Designing a nanobody against a YfcL family protein

The starting design is a 112-residue nanobody that rests all three CDR loops against a largely helical face of its target, a YfcL family protein from Reinekea. All structures and binding changes described here are computed, not measured.

Target sequence: MSNLTADLNLEATQWSTQTVSALKQYEQSCADDQLFYIGYLIPLVERLELEDESLQATVEQWHTNYRGYVEQCMAEDNMSASDRQGVLQVFTEVLG

Starting nanobody: EVQLVESGGGLVQAGGSLRLSCVASGITISDDFMAWYRQPPGNERDWVATIYLGLTRYADSVKGRFTVSRDNAKNTLYLQMNSLEPEDTATYYCWDAKYDIWGQGTLVTVSS

The two are predicted to dock like this:
């Protein structure tokens, strides 16, 4: 099934809704330790949406922005190397 | 207004116990990704424990001694600290990830 939204600019709310939905879908089948990584990721989607409310961007551009924001937050939170790896692994598995 | 308020800190001898509370107002904390952090005097803020939904996770330095829990009816997050050691001396903060808000902190001093 093709990703029909991959070729379109998304408003912040549209991007946030589909990204949170994908993360929550992954929650239903993931291991417990991955659950905490998803729990870290979801609020960051919501925070980034509020920072860029008027932005329209492709899925790829949002993906890049969100990854950068996640890495910034992990550094500010003084996250261990193994936890940073786990968050980014879940990020990649769910979002590419 | 959105606020987290920690309490329950104090002076305790090594081997003792304390229970910290973090009362939330202006938000409902049920199911939120929340954490306890601590900042030893003159040092960086360190992660202590996390709760998300009903699942909990702990830093290695506190595993088996500390227990995080949440009472949704009281809109309160708890940290039960047992077998306290002098290296647990710090200001303890609760944090809610959704709102990126911190409490004011509550000081725990563990004497040898």
């Amino acid at each position: 099934m093709s990703n029909l939204t991959a070729d379109l600019n998304l408003e912040a709310t549209q991007w946030s809704t589909q990204t949170v939905s994908a993360l929550k879908q992954y929650e239903q089948s993931c291991a417990d330790d991955q659950l905490f990584y998803i729990g870290y990721l979801i609020p960051l989607v919501e925070r980034l949406e509020l920072e860029d409310e008027s932005l329209q961007a492709t899925v790829e551009q949002w993906h890049t922005n969100y990854r950068g924001y996640v890495e910034q937050c992990m550094a500010e939170d003084n996250m261990s190397a193994s936890d940073r790896q786990g968050v980014l692994q879940v990020f990649t598995e769910v979002l590419g | 207004e959105v606020q987290l308020v920690e309490s329950g800190g104090g002076l305790v001898q090594a081997g003792g116990s304390l229970r910290l509370s973090c009362v939330a107002s202006g938000i409902t904390i049920s199911d939120d990704f929340m954490a306890w952090y601590r900042q030893p005097p003159g040092n960086e803020r360190d992660w202590v424990a996390t709760i998300y939904l009903g699942l909990t996770r702990y830093a290695d330095s506190v595993k088996g001694r500390f227990t995080v829990s949440r009472d949704n009816a009281k809109n309160t997050l708890y940290l039960q600290m047992n077998s306290l050691e002098p290296e647990d001396t710090a200001t303890y903060y609760c944090w809610d990830a959704k709102y990126d808000i911190w409490g004011q902190g509550t000081l725990v001093t563990v004497s040898s």

Numbering runs sequentially along each chain, without an antibody scheme. The binder's Phe33, Thr50, Tyr52, Leu55 and Arg57 gather around target Phe36. Binder Tyr52 also hydrogen-bonds to target Glu27, while binder Arg57 and Asp100 form salt bridges with target Asp83 and Arg47, respectively. In CDR3, Ala97 lies against target Pro43.

Substituted residues always belong to the binder, and their contact partners to the target. Each variant is compared with the baseline, the best design so far, which changes only when a variant improves on it.

In CDR2, Leu53 grazes target Leu35 and Thr56 grazes Phe36. Do Leu53Phe and Thr56Ile help or hurt binding?

Prediction: They hurt greatly, and the binder can no longer be placed reliably. The added bulk may disturb the loop, but the faint original contacts do not explain so large an effect.

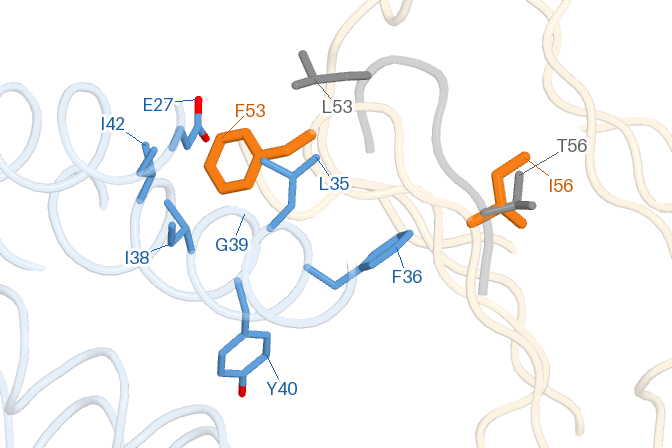
Leu53Phe and Thr56Ile are overlaid on the baseline pose near target Leu35 and Phe36, with old side chains gray, new ones orange and target residues blue. Only one of the repeated predictions is pictured each time, with dashes for its possible hydrogen bonds; some don't hold up in repeat predictions, and the text doesn't count them.

Thr50 and Arg57 both lean on target Phe36, and Arg57 pairs with Asp83. Are Thr50Met and Arg57Phe beneficial, detrimental or neutral?

Prediction: Strongly detrimental, with no dependable bound structure. Phenylalanine cannot form the salt bridge, and methionine may crowd Phe36.

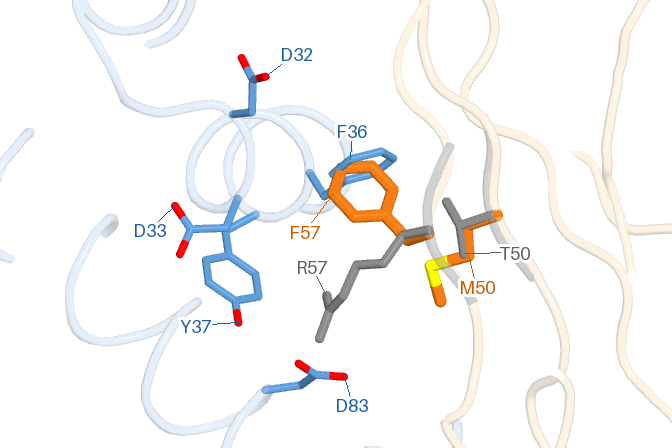
Thr50Met and Arg57Phe are overlaid on the baseline pose beside target Phe36 and Asp83.

Arg57 and Asp100 pair with opposite charges on target Asp83 and Arg47. With Arg57Met and Asp100Trp, does the nanobody bind more tightly or more loosely?

Prediction: Much more loosely, and its placement is uncertain. Both new side chains are uncharged, so losing the salt bridges is a plausible cause.

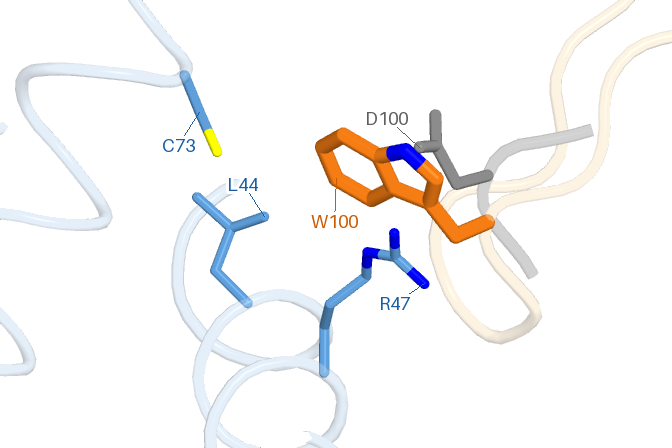
Asp100Trp is shown with target Leu44, Arg47 and Cys73.

Leu55 in CDR2 touches target Asp32, Leu35 and Phe36, while Trp95 in CDR3 only brushes Tyr40, Arg47 and Asp77. What is the binding outcome of Leu55Lys with Trp95His?

Prediction: Greatly improved binding, and this variant becomes the baseline. Lys55 forms a salt bridge with Asp32 and still rests against Leu35, whereas His95 makes no consistent contact. Lysine probably suits this spot because its charged tip meets the acid while its hydrocarbon stem covers the leucine, though removing the bulky tryptophan may also contribute.

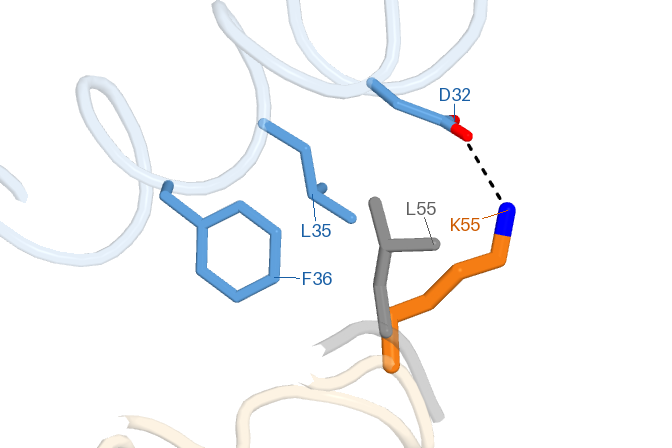
Leu55Lys is shown with target Asp32, Leu35 and Phe36.

Lys55 now pairs with target Asp32, and Asp100 with Arg47. Is the effect of Lys55Leu and Asp100Gly on affinity enhancing, neutral or detrimental?

Prediction: Highly detrimental. Leu55 lies against Leu35 and Phe36, and Gly100 scarcely reaches Arg47. Nonpolar contact apparently cannot make up for the missing charge pairs.

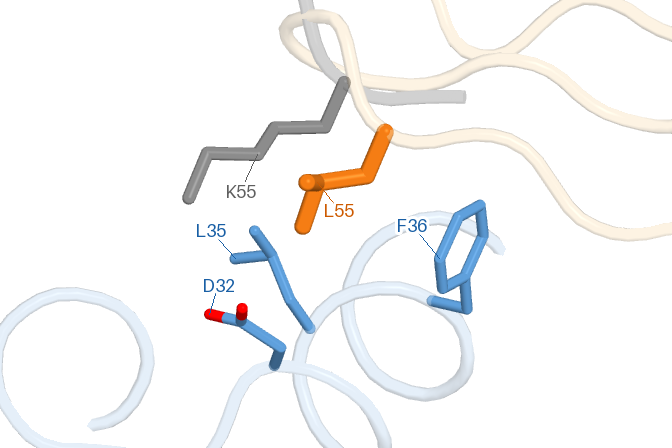
Lys55Leu is shown with target Asp32, Leu35 and Phe36.

Phe33 in CDR1 covers target Phe36, Gly39 and Tyr40, and Asp100 bridges to Arg47. Do Phe33Tyr and Asp100Asn help or hurt?

Prediction: They help, and both enter the baseline. Tyr33 keeps the ring's contacts, while Asn100 stays against Arg47 without a salt bridge. Elsewhere, binder Arg45 gains one with target Asp77, which may compensate. A negative charge at position 100 thus seems dispensable, although neither substitution can be credited alone.

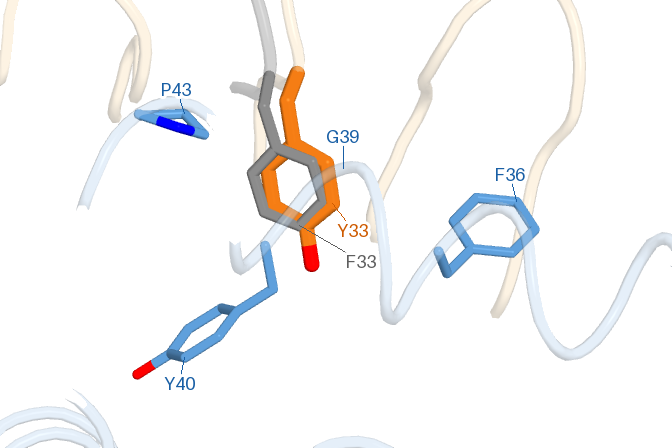
Phe33Tyr is shown with target Phe36, Gly39 and Tyr40.

Thr56 skims target Phe36, while Arg57 presses against that ring and pairs with Asp83. Which label fits Thr56Leu with Arg57Thr: beneficial, detrimental or neutral?

Prediction: Detrimental, by a wide margin, and no trustworthy pose emerges. Threonine is short and uncharged, so it probably cannot do arginine's work at either partner.

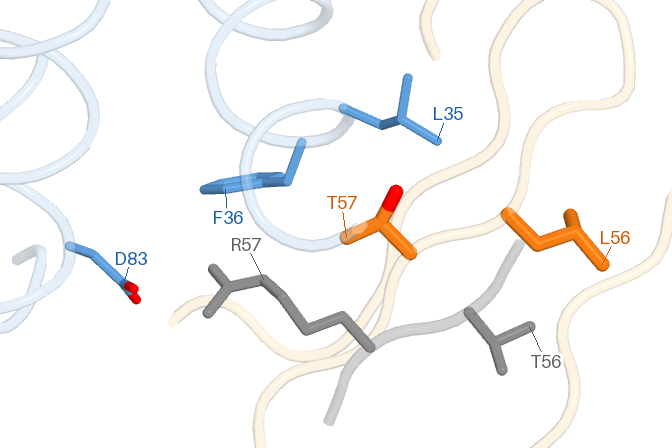
Thr56Leu and Arg57Thr are shown with target Leu35, Phe36 and Asp83.

Arg57 spans target Phe36 and Asp83, and Asn100 touches Arg47. Do Arg57Ile and Asn100Pro make binding tighter or looser?

Prediction: Far looser, leaving the complex poorly defined. Isoleucine offers Asp83 no charge, and proline may bend the CDR3 backbone unfavorably.

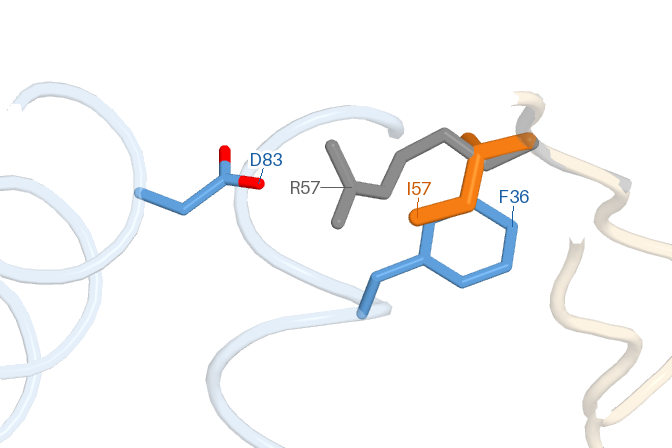
Arg57Ile is overlaid on the baseline pose beside target Phe36 and Asp83.

Tyr52 in CDR2 hydrogen-bonds to target Glu27 and nestles among Leu35, Phe36 and Gly39, while Arg57 meets Phe36 and Asp83. How does binding respond to Tyr52Arg and Arg57Lys?

Prediction: Binding is severely impaired, with no reliable placement. Keeping a positive charge at 57 is not enough in this pairing. The tyrosine ring may be hard to replace, or lysine may lack arginine's reach.

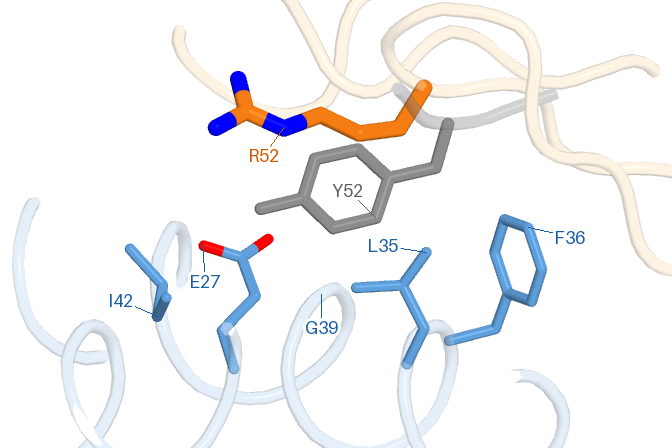
Tyr52Arg is shown with target Glu27, Leu35, Phe36 and Gly39.

In CDR3, Ala97 touches target Pro43 and makes a backbone hydrogen bond to Arg47, while Lys98 hardly reaches Pro43 and Glu46. Are Ala97Leu and Lys98Met enhancing, neutral or detrimental for affinity?

Prediction: Enhancing, and both are carried forward. Leu97 keeps alanine's contacts and adds Tyr40, and Met98 settles against Pro43 and Glu46. The nonpolar side chains probably cover this helical surface more fully, outweighing the loss of the bridge between binder Arg45 and target Asp77.

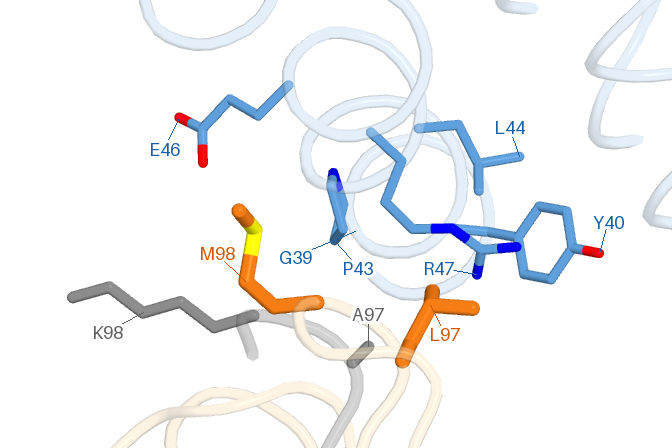
Ala97Leu and Lys98Met are shown with target Tyr40, Pro43, Glu46 and Arg47.

Leu97 now contacts target Tyr40, Pro43 and Arg47, and Met98 contacts Pro43 and Glu46. Do Leu97Lys and Met98Phe help or hurt?

Prediction: They hurt badly. Lys97 touches Tyr40, Pro43 and Leu44 and bridges to Asp77, and binder Asn100 gains a hydrogen bond to Arg47. However, Lys97 loses the backbone hydrogen bond and brings positive charge close to Arg47, while Phe98 loses Glu46. Repulsion and poorer fit may outweigh the new contacts.

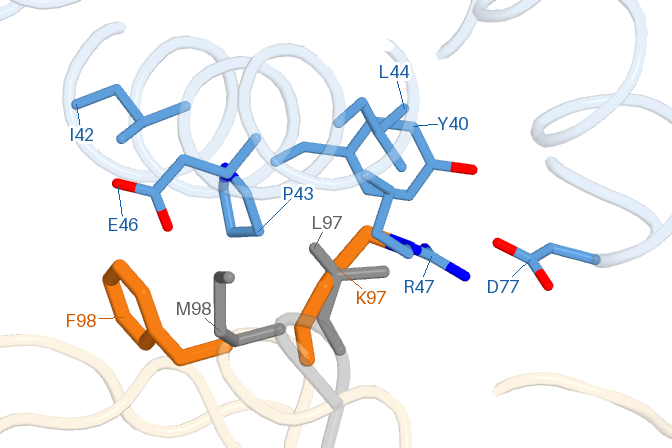
Leu97Lys and Met98Phe are shown with target Pro43, Glu46, Arg47 and Asp77.

Lys55 bridges to target Asp32, and Leu97 covers Tyr40 and Pro43 while its backbone bonds to Arg47. Are Lys55Leu and Leu97Pro beneficial, detrimental or neutral?

Prediction: Very detrimental. Leu55 retains Leu35 and Phe36 without the salt bridge, and Pro97 keeps only Pro43. The grip probably weakens in both CDR2 and CDR3.

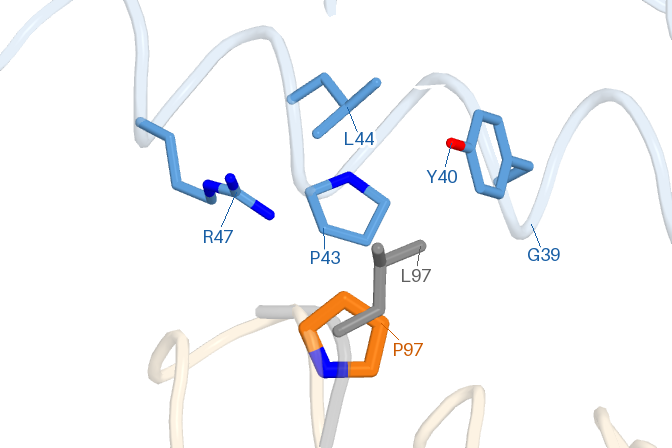
Leu97Pro is shown with target Tyr40, Pro43 and Arg47.

Lys55 meets target Asp32, Leu35 and Phe36, and Leu97 meets Tyr40, Pro43 and Arg47. Does a variant with Lys55Val and Leu97Ala bind more tightly or more loosely?

Prediction: Much more loosely than the baseline. Val55 touches Asp32 and Leu35 but cannot pair charges, and Ala97 reaches only Pro43. Binder Tyr52 also loses Phe36, and Met98 loses Glu46, suggesting that the shorter side chains unsettle their neighbors.

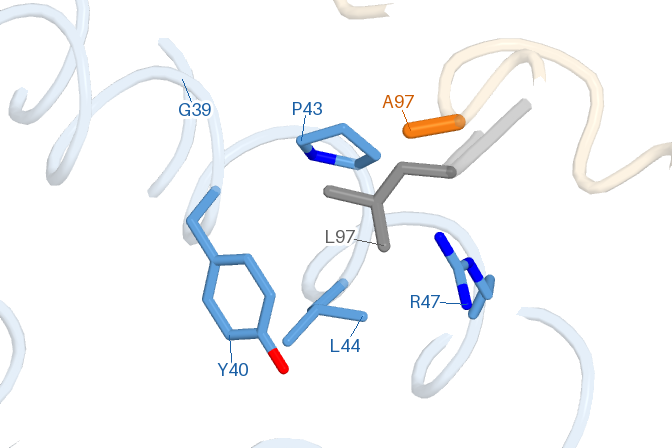
Leu97Ala is shown with target Tyr40, Pro43 and Arg47.

Tyr33 lies over target Phe36, Gly39 and Tyr40, and Arg57 engages Phe36 and Asp83. What do Tyr33Ile and Arg57Tyr do to binding?

Prediction: They impair it greatly, and the bound arrangement is uncertain. Branched isoleucine may fit poorly where a flat ring lies, and tyrosine cannot supply arginine's charge.

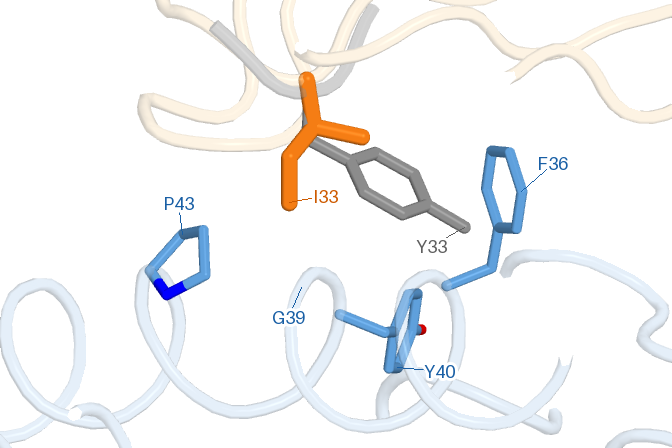
Tyr33Ile is overlaid on the baseline pose near target Phe36, Gly39 and Tyr40.

Thr50 and Arg57 share target Phe36, with Arg57 also bridging to Asp83. Is Thr50Arg with Arg57Phe enhancing, neutral or detrimental?

Prediction: Strongly detrimental. Both new residues touch Phe36, and Arg50 takes over the bridge to Asp83. The contacts alone do not explain the drop; perhaps the bridge has poorer geometry from this position.

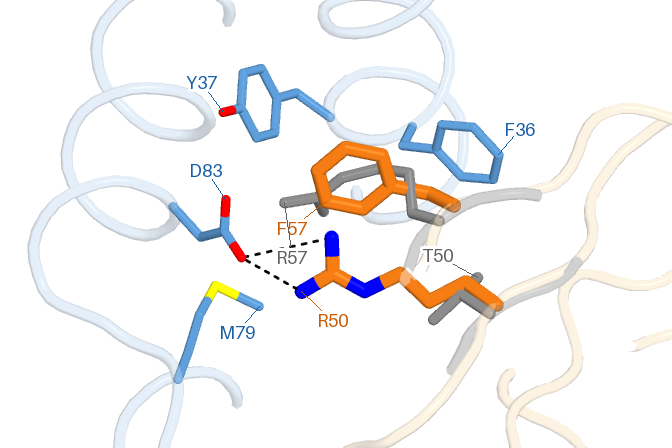
Thr50Arg and Arg57Phe are shown with target Phe36 and Asp83.

Tyr33 rests on target Phe36, Gly39 and Tyr40, while Thr56 has only a glancing contact with Phe36. Do Tyr33Arg and Thr56Ser help or hurt?

Prediction: They hurt a great deal. Arg33 keeps Gly39 and Tyr40 but loses Phe36, Ser56 remains peripheral, and binder Lys55 adds close contact with Asp32. The lost contact between aromatic rings is the likelier cause.

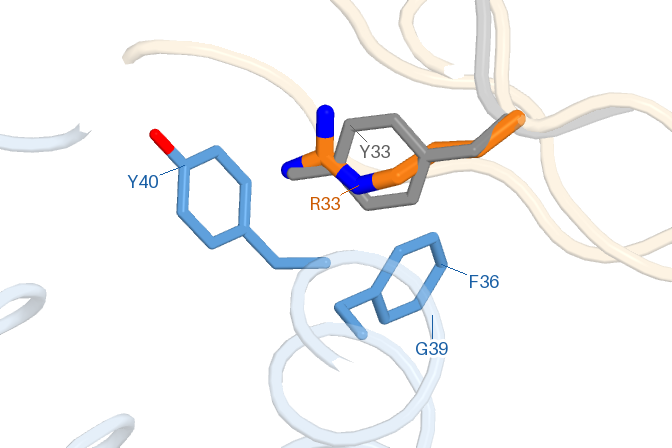
Tyr33Arg is shown with target Phe36, Gly39 and Tyr40.

Tyr52 hydrogen-bonds to target Glu27, and Asn100 sits against Arg47. Which label suits Tyr52Phe with Asn100His: beneficial, detrimental or neutral?

Prediction: Severely detrimental, with no credible pose. Phenylalanine keeps the ring but lacks the hydroxyl, which suggests that the Glu27 bond matters, though histidine may also fit badly beside Arg47.

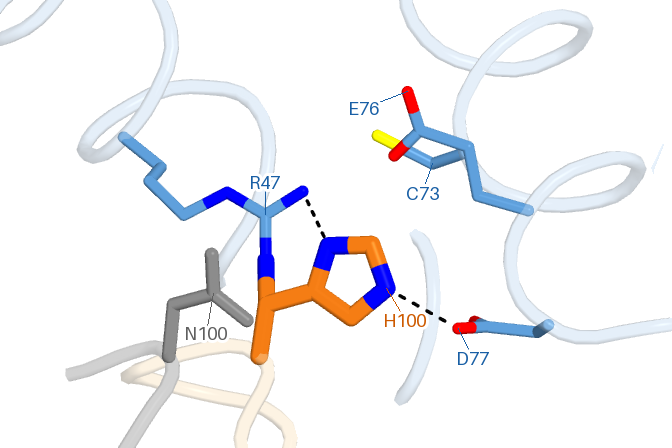
Asn100His is shown with target Arg47, Glu76 and Asp77.

Leu53 lightly brushes target Glu27 and Leu35, and Asn100 touches Arg47. Is binding tighter or looser with Leu53Ile and Asn100Gln?

Prediction: Far looser. Both new residues keep the old contacts, but binder Leu97 loses its backbone bond to Arg47 and Met98 loses Glu46. The longer glutamine may displace CDR3, though an effect of isoleucine cannot be excluded.

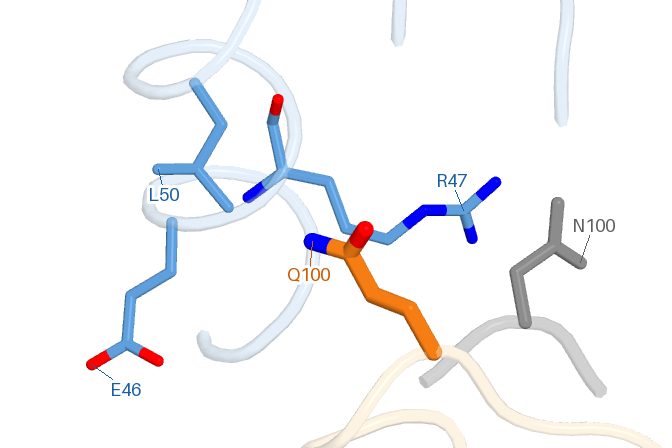
Asn100Gln is shown with target Glu46, Arg47 and Leu50.

Thr50 adjoins target Phe36, and Arg57 contacts both Phe36 and Asp83. What is the binding outcome of Thr50Ile with Arg57Leu?

Prediction: Greatly impaired binding, in a shifted pose. Ile50 touches Phe36 and Gly39, while Leu57 moves to Leu35. Binder Tyr33 trades Phe36 and Tyr40 for Ile42 and Pro43, Tyr52 loses Leu35, and binder Glu44 meets target Ser80. Without the Asp83 bridge, the nanobody may slide out of register.

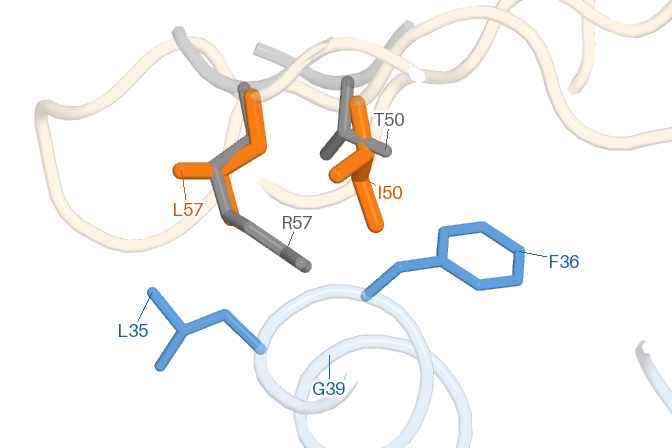
Thr50Ile and Arg57Leu are shown near target Leu35, Phe36 and Gly39, with the baseline binder overlaid on the new pose.

The best design overall carries Phe33Tyr, Leu55Lys, Trp95His, Ala97Leu, Lys98Met and Asp100Asn. It is predicted to bind far better than the start, with a confidently modelled interface.

Final nanobody: EVQLVESGGGLVQAGGSLRLSCVASGITISDDYMAWYRQPPGNERDWVATIYLGKTRYADSVKGRFTVSRDNAKNTLYLQMNSLEPEDTATYYCHDLMYNIWGQGTLVTVSS

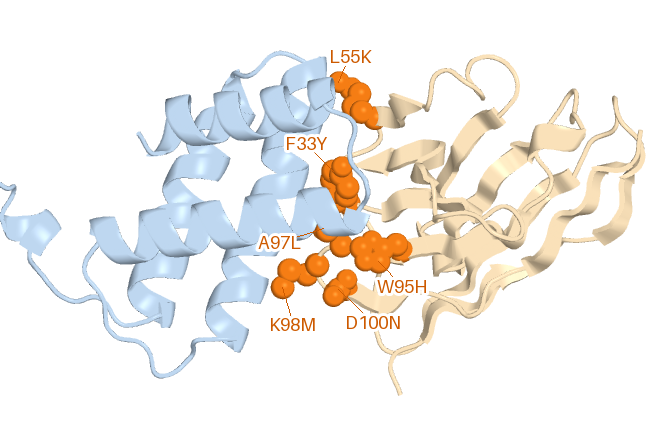
The final complex shows the target in pale blue and the binder in pale orange, with substituted side chains as orange spheres.

For this target, the predictions favor aromatic rings at binder positions 33 and 52 around target Phe36 and Gly39, with a hydroxyl at 52 for Glu27 and a small threonine at 50. Positive charges flank this patch, with Lys55 facing target Asp32 and Arg57 facing Asp83. In CDR3, they favor nonpolar Leu97 and Met98 around target Pro43, and a compact Asn100 beside Arg47.

Because substitutions come in pairs, each residue's role is an inference. The most consistent warning is against replacing Arg57, since every variant that does so is predicted to bind far worse. The predictions also argue against removing the ring at 33, the hydroxyl at 52 or the charge at 55, shortening Leu97 or making it positive near target Arg47, and enlarging the side chain at 100.